Reading a computed interface: a minibinder against ferrous iron transport protein A

The target is ferrous iron transport protein A from bacteria, a small protein linked to iron uptake. No experiment stands behind what follows: the structures are computed, and each effect is called from how a structure prediction model rates the interface.

Target sequence: MVERIPLTDMKTGETGKVVEILAGRGVHNRLRALGLRDGVKVTKVSAAFARGPVVLQVYGAQTALGFGISHKIIVDVKR

The binder is a helical miniprotein of 87 residues.

Starting design: MSEYSELVRLMAELAARLHGSDDVDFSLTREDAEELLEILLSGEEDLSDEEIIEIMRRRAVGKLKFEGPEDREYAARVIREFARERR

Folding the sequences together gives this model.
């Protein structure tokens, strides 16, 4: 079953697919520069602390994002 | 957790402490992380605080801001300790 959740709700080690980014053009452009856009697979590597930055694996790079931005990234996860 | 993932998490924690937890966005490839670790593990004591900070900033894509000399000194100290623990 596929669930659509904020990236911040992903479990460590879980892989999801980005389906929506609820942000303006500037944030979209920054995230694209980090490899994040519709259709991209992401794996949650860690969270620094509760409501802290999230670390993701995106292809050959790890990407750290603050909680606020991460909360606006919506992913489909298979559960 | 691999040294790569530990380094990225440490850099994220530093950014959150110094910028604010919502103002963190950067990316680091495995290749760049391995090069950074190699530099730190083989000779961090030969580098100034500013050199350590600049090496980190140049290798990451995105925002890594270390404003002010106190913040840069703190960040460099944390990175030096990370390297020392892994020798």
């Amino acid at each position: 079953m596929v669930e659509r959740i904020p990236l911040t709700d992903m479990k460590t080690g879980e892989t999801g697919k980005v389906v929506e980014i609820l942000a303006g053009r500037g944030v979209h452009n920054r995230l694209r520069a980090l490899g994040l856009r519709d259709g991209v697979k992401v794996t949650k590597v860690s969270a620094a602390f509760a409501r802290g930055p999230v670390v993701l694996q995106v292809y050959g790079a790890q990407t750290a994002l603050g909680f606020g931005i991460s909360h606006k990234i919506i992913v489909d996860v298979k559960r | 957790m691999s040294e790569y993932s530990e380094l990225v998490r440490l850099m994220a924690e530093l950014a959150a402490r110094l910028h604010g937890s919502d103002d963190v966005d950067f990316s680091l490839t495995r290749e760049d992380a391995e090069e950074l670790l190699e530099i730190l593990l083989s000779g961090e004591e030969d580098l100034s605080d500013e050199e350590i900070i600049e090496i980190m900033r140049r290798r990451a894509v995105g925002k890594l801001k270390f404003e002010g000399p106190e913040d840069r000194e703190y960040a460099a100290r944390v990175i030096r300790e990370f390297a020392r623990e892994r020798r």

It meets the target through three neighbouring pieces. Helix 1 lies over the target's A48, F49, P53, V55 and Q62, with Y4, S5, V8, A12, E13 and A16 facing that surface. Strand 1 runs beside a target strand, and F26 and L28 share backbone-backbone H-bonds with A64 and Q62. Between them, a loop brings D22 and V24 to the target's G68 and G66. Next to that loop, D25 forms a salt bridge with the target's R30.

Round 1. What happens when D22, in the loop after helix 1, becomes glutamine (D22Q)?

Prediction: D22Q ranks worse, so the starting design remains the best design so far. The D22 side chain H-bonds to the backbone of the target's G68, and Q22 keeps that bond. The only visible loss is next door, where V24 no longer touches L65. That is a thin clue, and the contacts don't really explain the drop.

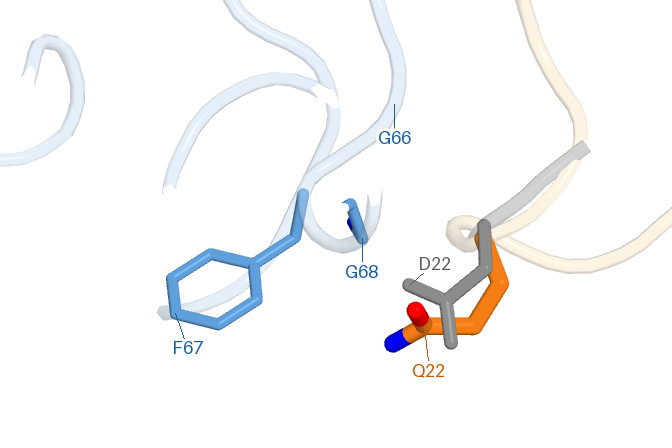
D22Q, with the old side chain in gray, the new one in orange and the target's G66, F67 and G68 in blue. Each close-up shows one of several predicted models, with close polar atoms joined by dashes; the text goes by what most predictions agree on, which may be fewer bonds.

Round 2. What do three edits do together: E13M in helix 1, F26V in strand 1 and K63F in a later loop?

Prediction: the trio is predicted to bind far worse, and it is dropped. F26 lies against the target's A64. V26 keeps the backbone bond there but loses the side-chain contact, perhaps because valine is smaller. M13 shifts from A48 to P53. K63 had sat near the target's R30, two positive charges close together, while F63 finds no lasting contact. The three edits can't be told apart here.

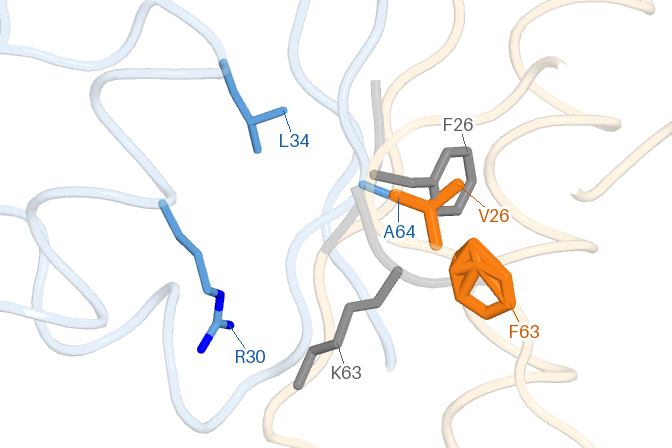
F26V and K63F, drawn with the target's R30, L34 and A64.

Round 3. What if F26, in strand 1, becomes aspartate (F26D)?

Prediction: F26D ranks far worse and is not kept. This time the edit stands alone. F26 offers an aromatic face to the target's A64, and with D26 the model no longer places the binder with confidence, so there are no new contacts to read. A likely reason is that a charged side chain is a poor stand-in for a nonpolar one beside alanine.

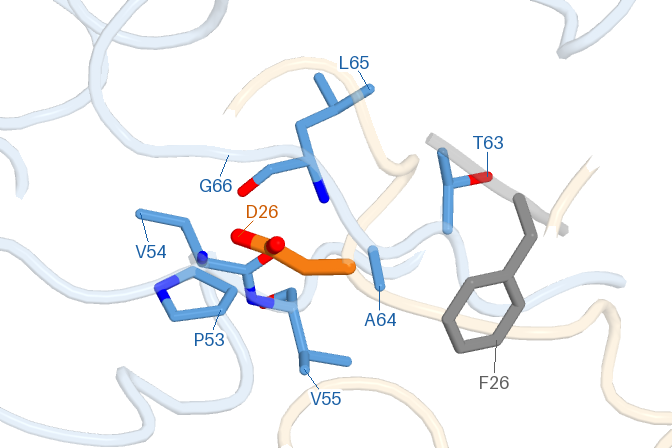
F26D laid onto the earlier design's pose, with the target's P53, V54, V55, T63, A64, L65 and G66.

Round 4. How does the design respond to V8I in helix 1 together with L28I in strand 1?

Prediction: the pair ranks worse, and the best design so far stands. Both new residues hold their places: I8 still rests on the target's V55 and Q62, and I28 keeps its backbone pairing with Q62. What disappears is the H-bond from the Y4 side chain to the Q62 backbone. The slightly larger I8 may disturb the fit nearby, but the edits came together.

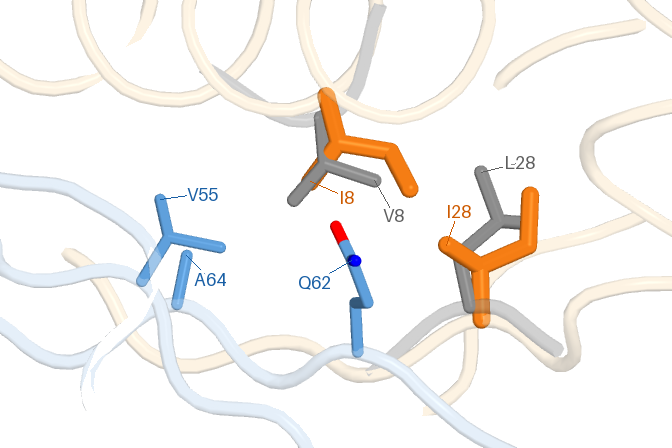
V8I and L28I, shown with the target's V55, Q62 and A64.

Round 5. What does S5I do, near the start of helix 1?

Prediction: S5I is predicted to bind far worse, so S5 stays. The serine H-bonds with the target's Q62. Isoleucine has no polar group in its side chain to replace that bond, and I5 only grazes V45, S46 and Q62. Y4 also loses its bond to the Q62 backbone, and V24 its contact with P53. Losing a polar partner for Q62 is the likeliest reason.

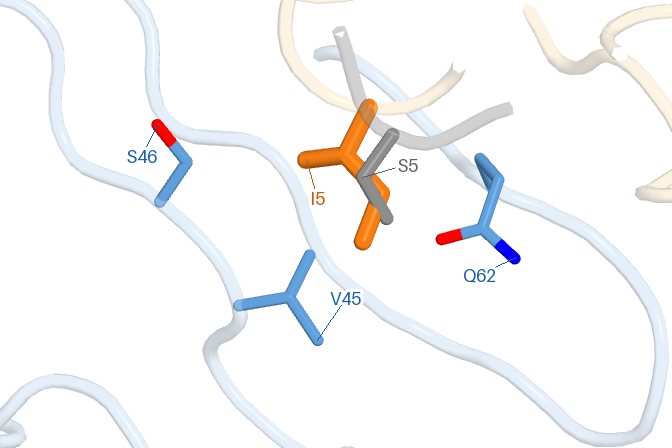
S5I, beside the target's V45, S46 and Q62.

Round 6. What follows from Y4N in helix 1 combined with L28T in strand 1?

Prediction: this pair ranks far worse and goes no further. Y4 both covers the target's Q62 and H-bonds to its backbone. N4 is polar too, but it is smaller, has no ring and merely brushes Q62. T28 keeps the backbone pairing with Q62, so the visible damage is at position 4, though the edits were not tested separately.

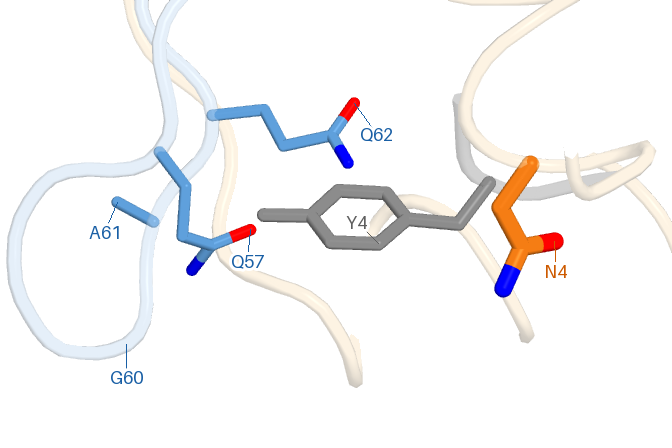
Y4N, with the target's Q57, G60, A61 and Q62.

Round 7. What changes when R9, in helix 1, becomes leucine (R9L)?

Prediction: R9L ranks better and becomes the best design so far. R9 makes only light contact with the target's S46, A48 and V55, whereas L9 settles against S46 and A48. A nonpolar side chain probably suits this mostly small, nonpolar patch better than a charged one.

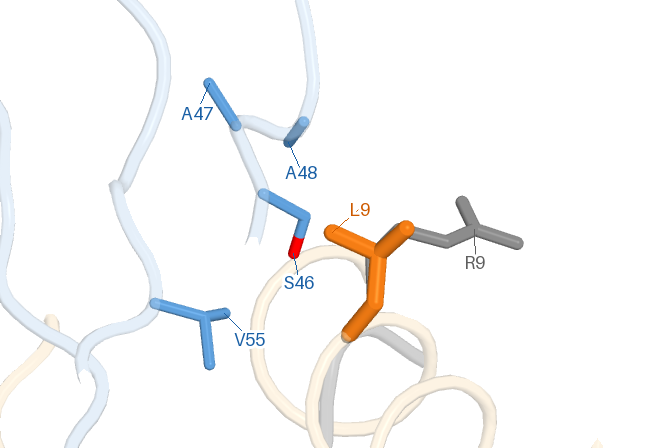
R9L, with the target's S46, A47, A48 and V55.

Round 8. What do V24F in the loop, D25A and L28I in strand 1 do as a set?

Prediction: the set is predicted to bind better, and all three edits are carried forward. F24 rests on the target's P53, L65 and G66 and keeps its backbone bond with G66. A25 gives up the salt bridge with the target's R30 and lightly touches the residues around it. I28 pairs with Q62 as before. D22 gains backbone-backbone bonds with F67 and G68. The larger aromatic F24 may make up for the lost salt bridge, but nothing here isolates it.

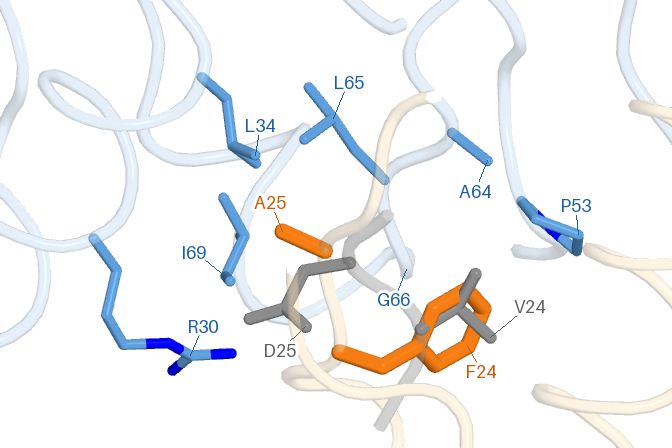
V24F and D25A, with the target's R30, L34, P53, A64, L65, G66 and I69.

Round 9. What if two neighbours in strand 1 change, A25S and F26Y?

Prediction: the pair ranks far worse, and A25 and F26 stay. Yet the contacts hardly move: S25 grazes the same target residues as A25, and Y26 still covers A64 and pairs with its backbone. The one listed loss is the bond from the D22 side chain to the G68 backbone. Each edit adds a hydroxyl to a largely nonpolar area, which may hurt, but the contacts don't account for so large a drop.

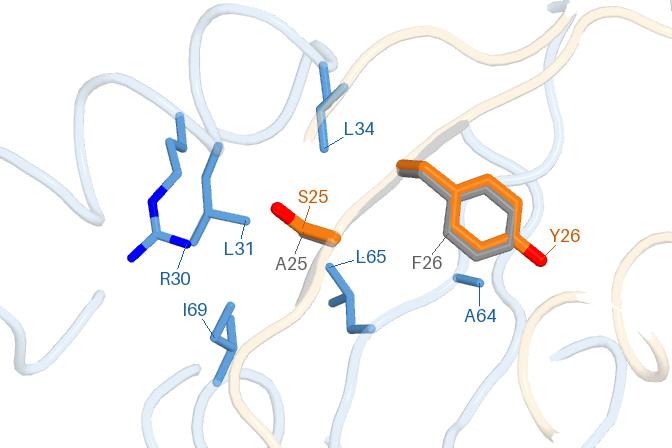
A25S and F26Y, drawn with the target's R30, L31, L34, A64, L65 and I69.

Round 10. How does V8F, in the middle of helix 1, fare?

Prediction: V8F is predicted to bind far worse and is set aside. On paper it gains contacts, since F8 touches the target's T63 and A64 as well as the V55 and Q62 that V8 already met. But Y4 loses its bond to the Q62 backbone. Phenylalanine is much bulkier than valine, so crowding is a fair guess.

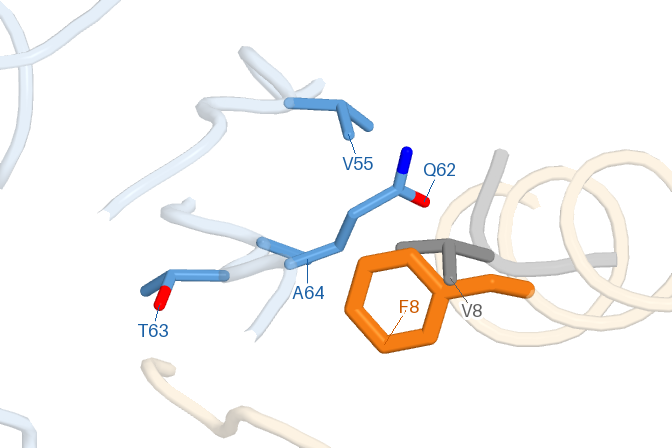
V8F, beside the target's V55, Q62, T63 and A64.

Round 11. What comes of D23R and F24T in the loop, with A25M in strand 1?

Prediction: the trio ranks worse, and the best design so far is unchanged. M25 touches more of the target than A25 did, including R30, L34 and I69. Elsewhere there are losses: D23's backbone bond to the target's R30 goes, T24 gives up L65 and G66 for P53 and A64, and D22 loses its backbone bonds with F67 and G68. Putting a positive R23 near the target's positive R30 is one plausible cause among three edits.

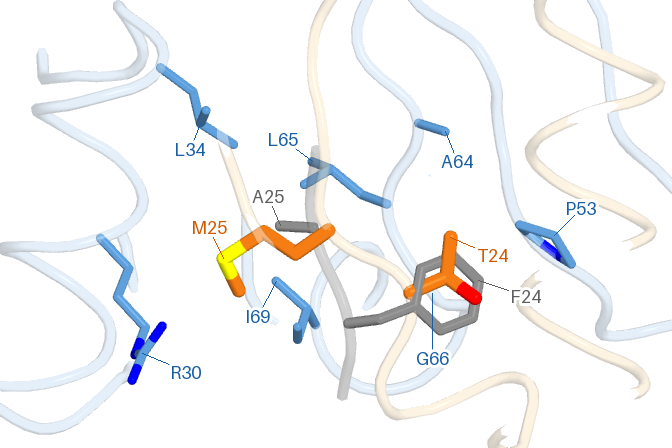
F24T and A25M, with the target's R30, L34, P53, A64, L65, G66 and I69.

Round 12. What do A12E in helix 1, A25Y in strand 1 and R30G in the binder's own helix 2 do together?

Prediction: they rank far worse, and none is kept. Before the edits, A12 rests on the target's P53, A25 lightly touches the area around the target's R30 and L34, and the binder's R30 grazes G60. Afterwards the model has no trusted placement, so the new contacts can't be read. Two small alanines giving way to much larger side chains may be part of it, but the edits are not separated.

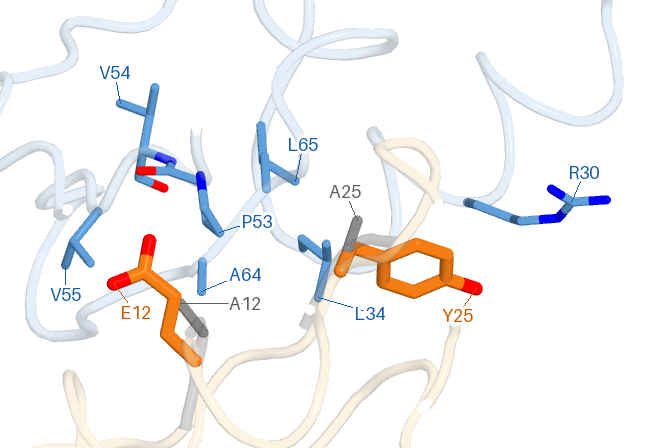
A25Y and A12E, with the target's R30, L34, P53, V54, V55, A64 and L65.

Round 13. What happens with I55A in helix 3 and K63D in the loop that follows?

Prediction: the pair ranks better and becomes the best design so far. K63 has no lasting contact, while D63 forms a salt bridge with the target's R30, and D23 now forms one too. Position 55 touches nothing on the target in either version. Opposite charges at R30 are the natural explanation, although I55A was never tried alone.

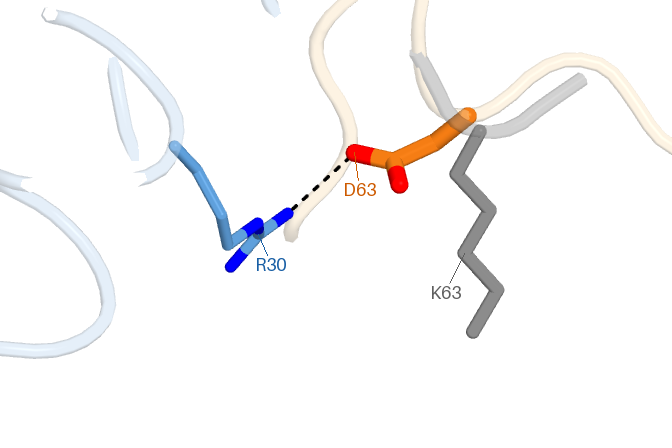
K63D, drawn with the target's R30.

Round 14. What do two close swaps do, L9M in helix 1 and D63E in the loop?

Prediction: the result is about level, so L9 and D63 stay. M9 still covers the target's S46, A47 and V55 but lets go of A48, and E63 keeps the salt bridge with R30. Both edits preserve the character of the side chain, nonpolar in one case and acidic in the other, which probably explains the small effect.

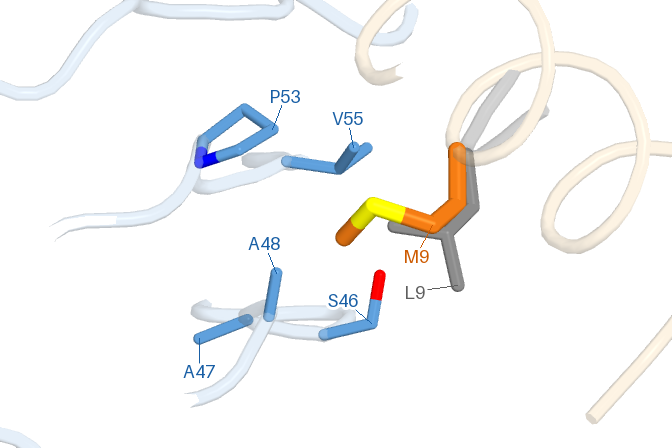
L9M, with the target's S46, A47, A48, P53 and V55.

Round 15. What if D23 in the loop becomes lysine (D23K) while strand 1 takes I28N?

Prediction: the pair ranks worse and is not carried forward. K23 keeps the backbone H-bond to the target's R30 but loses the salt bridge, and its side chain lies against G68 instead. N28 still pairs with the Q62 backbone. Swapping a negative charge for a positive one near R30 is the likelier problem, though I28N can't be ruled out.

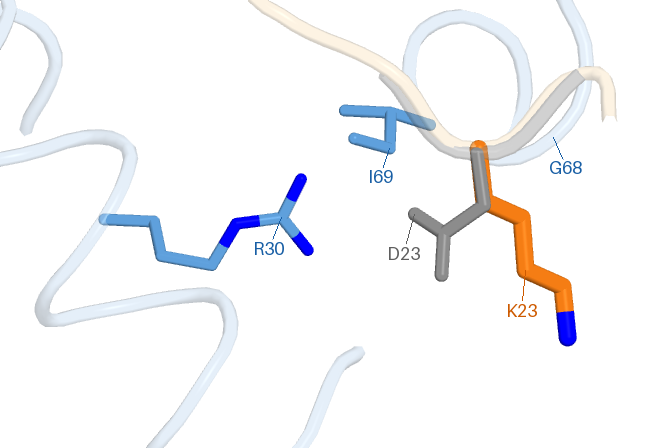
D23K, beside the target's R30, G68 and I69.

Round 16. Does it matter whether position 28, in strand 1, is isoleucine or leucine (I28L)?

Prediction: I28L makes no real difference, and I28 remains. Either residue makes the same backbone-backbone bond with the target's Q62, and neither side chain has a listed contact of its own. Two nonpolar residues of equal size would be expected to behave alike here.

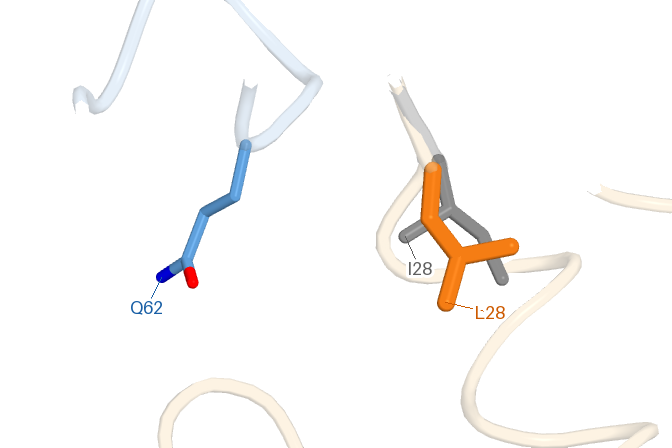
I28L, with the target's Q62.

Round 17. How do A16Q in helix 1 and D23E in the loop behave together?

Prediction: they rank about the same as the best design so far, which stays in place. Q16 still rests on the target's P53. E23 keeps the backbone H-bond to R30 but trades its salt bridge there for one with K72. Meanwhile L9 loses S46 and A48. An acid that still finds a positive partner may help keep the balance.

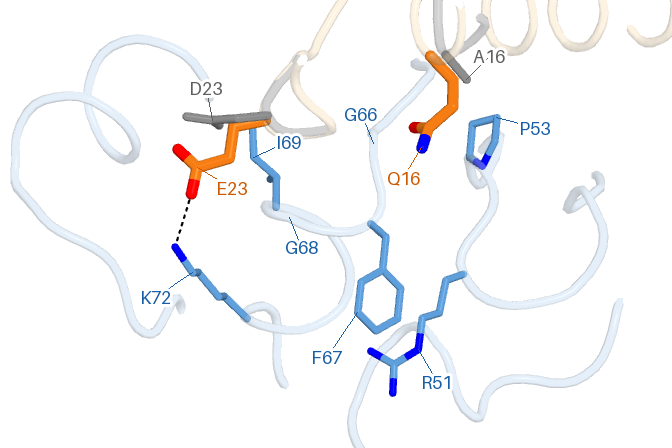
D23E and A16Q, with the target's R51, P53, G66, F67, G68, I69 and K72.

Round 18. What do D22E in the loop and A25G in strand 1 do?

Prediction: the pair is predicted to bind worse, and neither edit is kept. E22 holds its backbone bonds with the target's F67 and G68 but loses the bond from its side chain to the G68 backbone. G25 touches slightly less than A25. Y4 also drops its bond to the Q62 backbone. Glutamate's extra length may be what costs the side-chain bond, but A25G shares the blame.

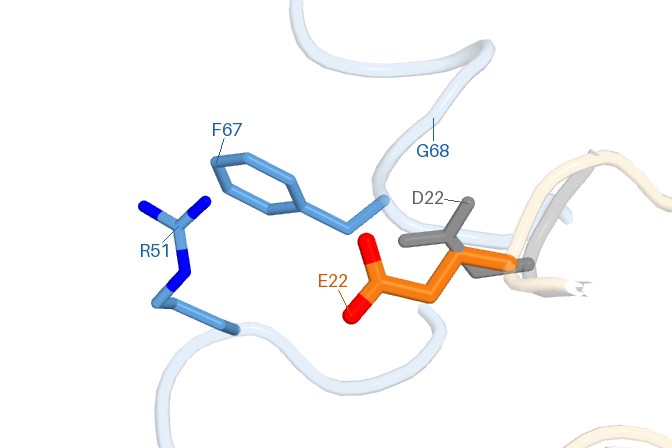
D22E, with the target's R51, F67 and G68.

The overall best is therefore the design from round 13, which carries R9L, V24F, D25A, L28I, I55A and K63D. It ranks far better than the starting design, and its interface is predicted with confidence.

Final design: MSEYSELVLLMAELAARLHGSDDFAFSITREDAEELLEILLSGEEDLSDEEIIEAMRRRAVGDLKFEGPEDREYAARVIREFARERR

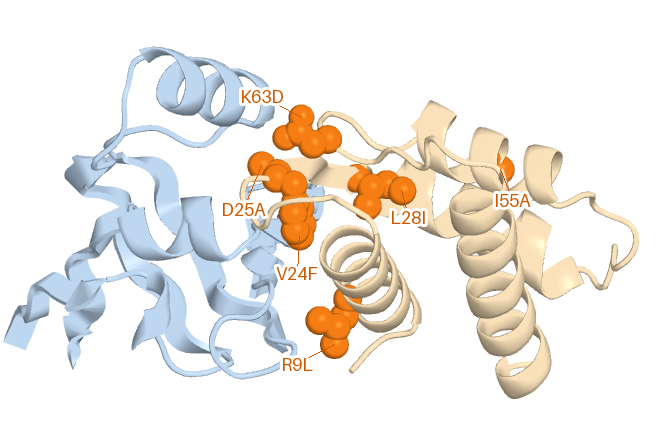
The whole final complex, target in pale blue and binder in pale orange, with the side chains that differ from the start as orange spheres.

What does this target want from a binder? The predictions favor a snug, mostly nonpolar helix 1 with polar groups where it meets Q62. S5 is the clearest case, since S5I alone ranks far worse, and Y4 looks important too, though Y4N was tried only with another edit. Position 8 favors valine: phenylalanine alone is far worse, and isoleucine is suspect. Position 9 favors a nonpolar side chain over arginine, with leucine and methionine looking similar.

In strand 1, F26 appears to be an anchor against A64. Aspartate alone is far worse there, and the sets containing valine or tyrosine fare badly too. Position 28 accepts leucine or isoleucine equally, while its polar versions appear only in losing pairs. Position 25 seems to favor alanine, but every change there came with others.

Around the target's R30, the predictions favor acids at 23 and 63 and speak against added positive charge, again with the caution that these edits came in groups. At 22, aspartate looks better than glutamine, and probably better than glutamate. A large aromatic at 24 is promising but unproven on its own.

One last habit is worth keeping: don't judge an edit by how much it touches. V8F gains contacts and still ranks far worse, so fit and chemistry deserve more weight than contact alone.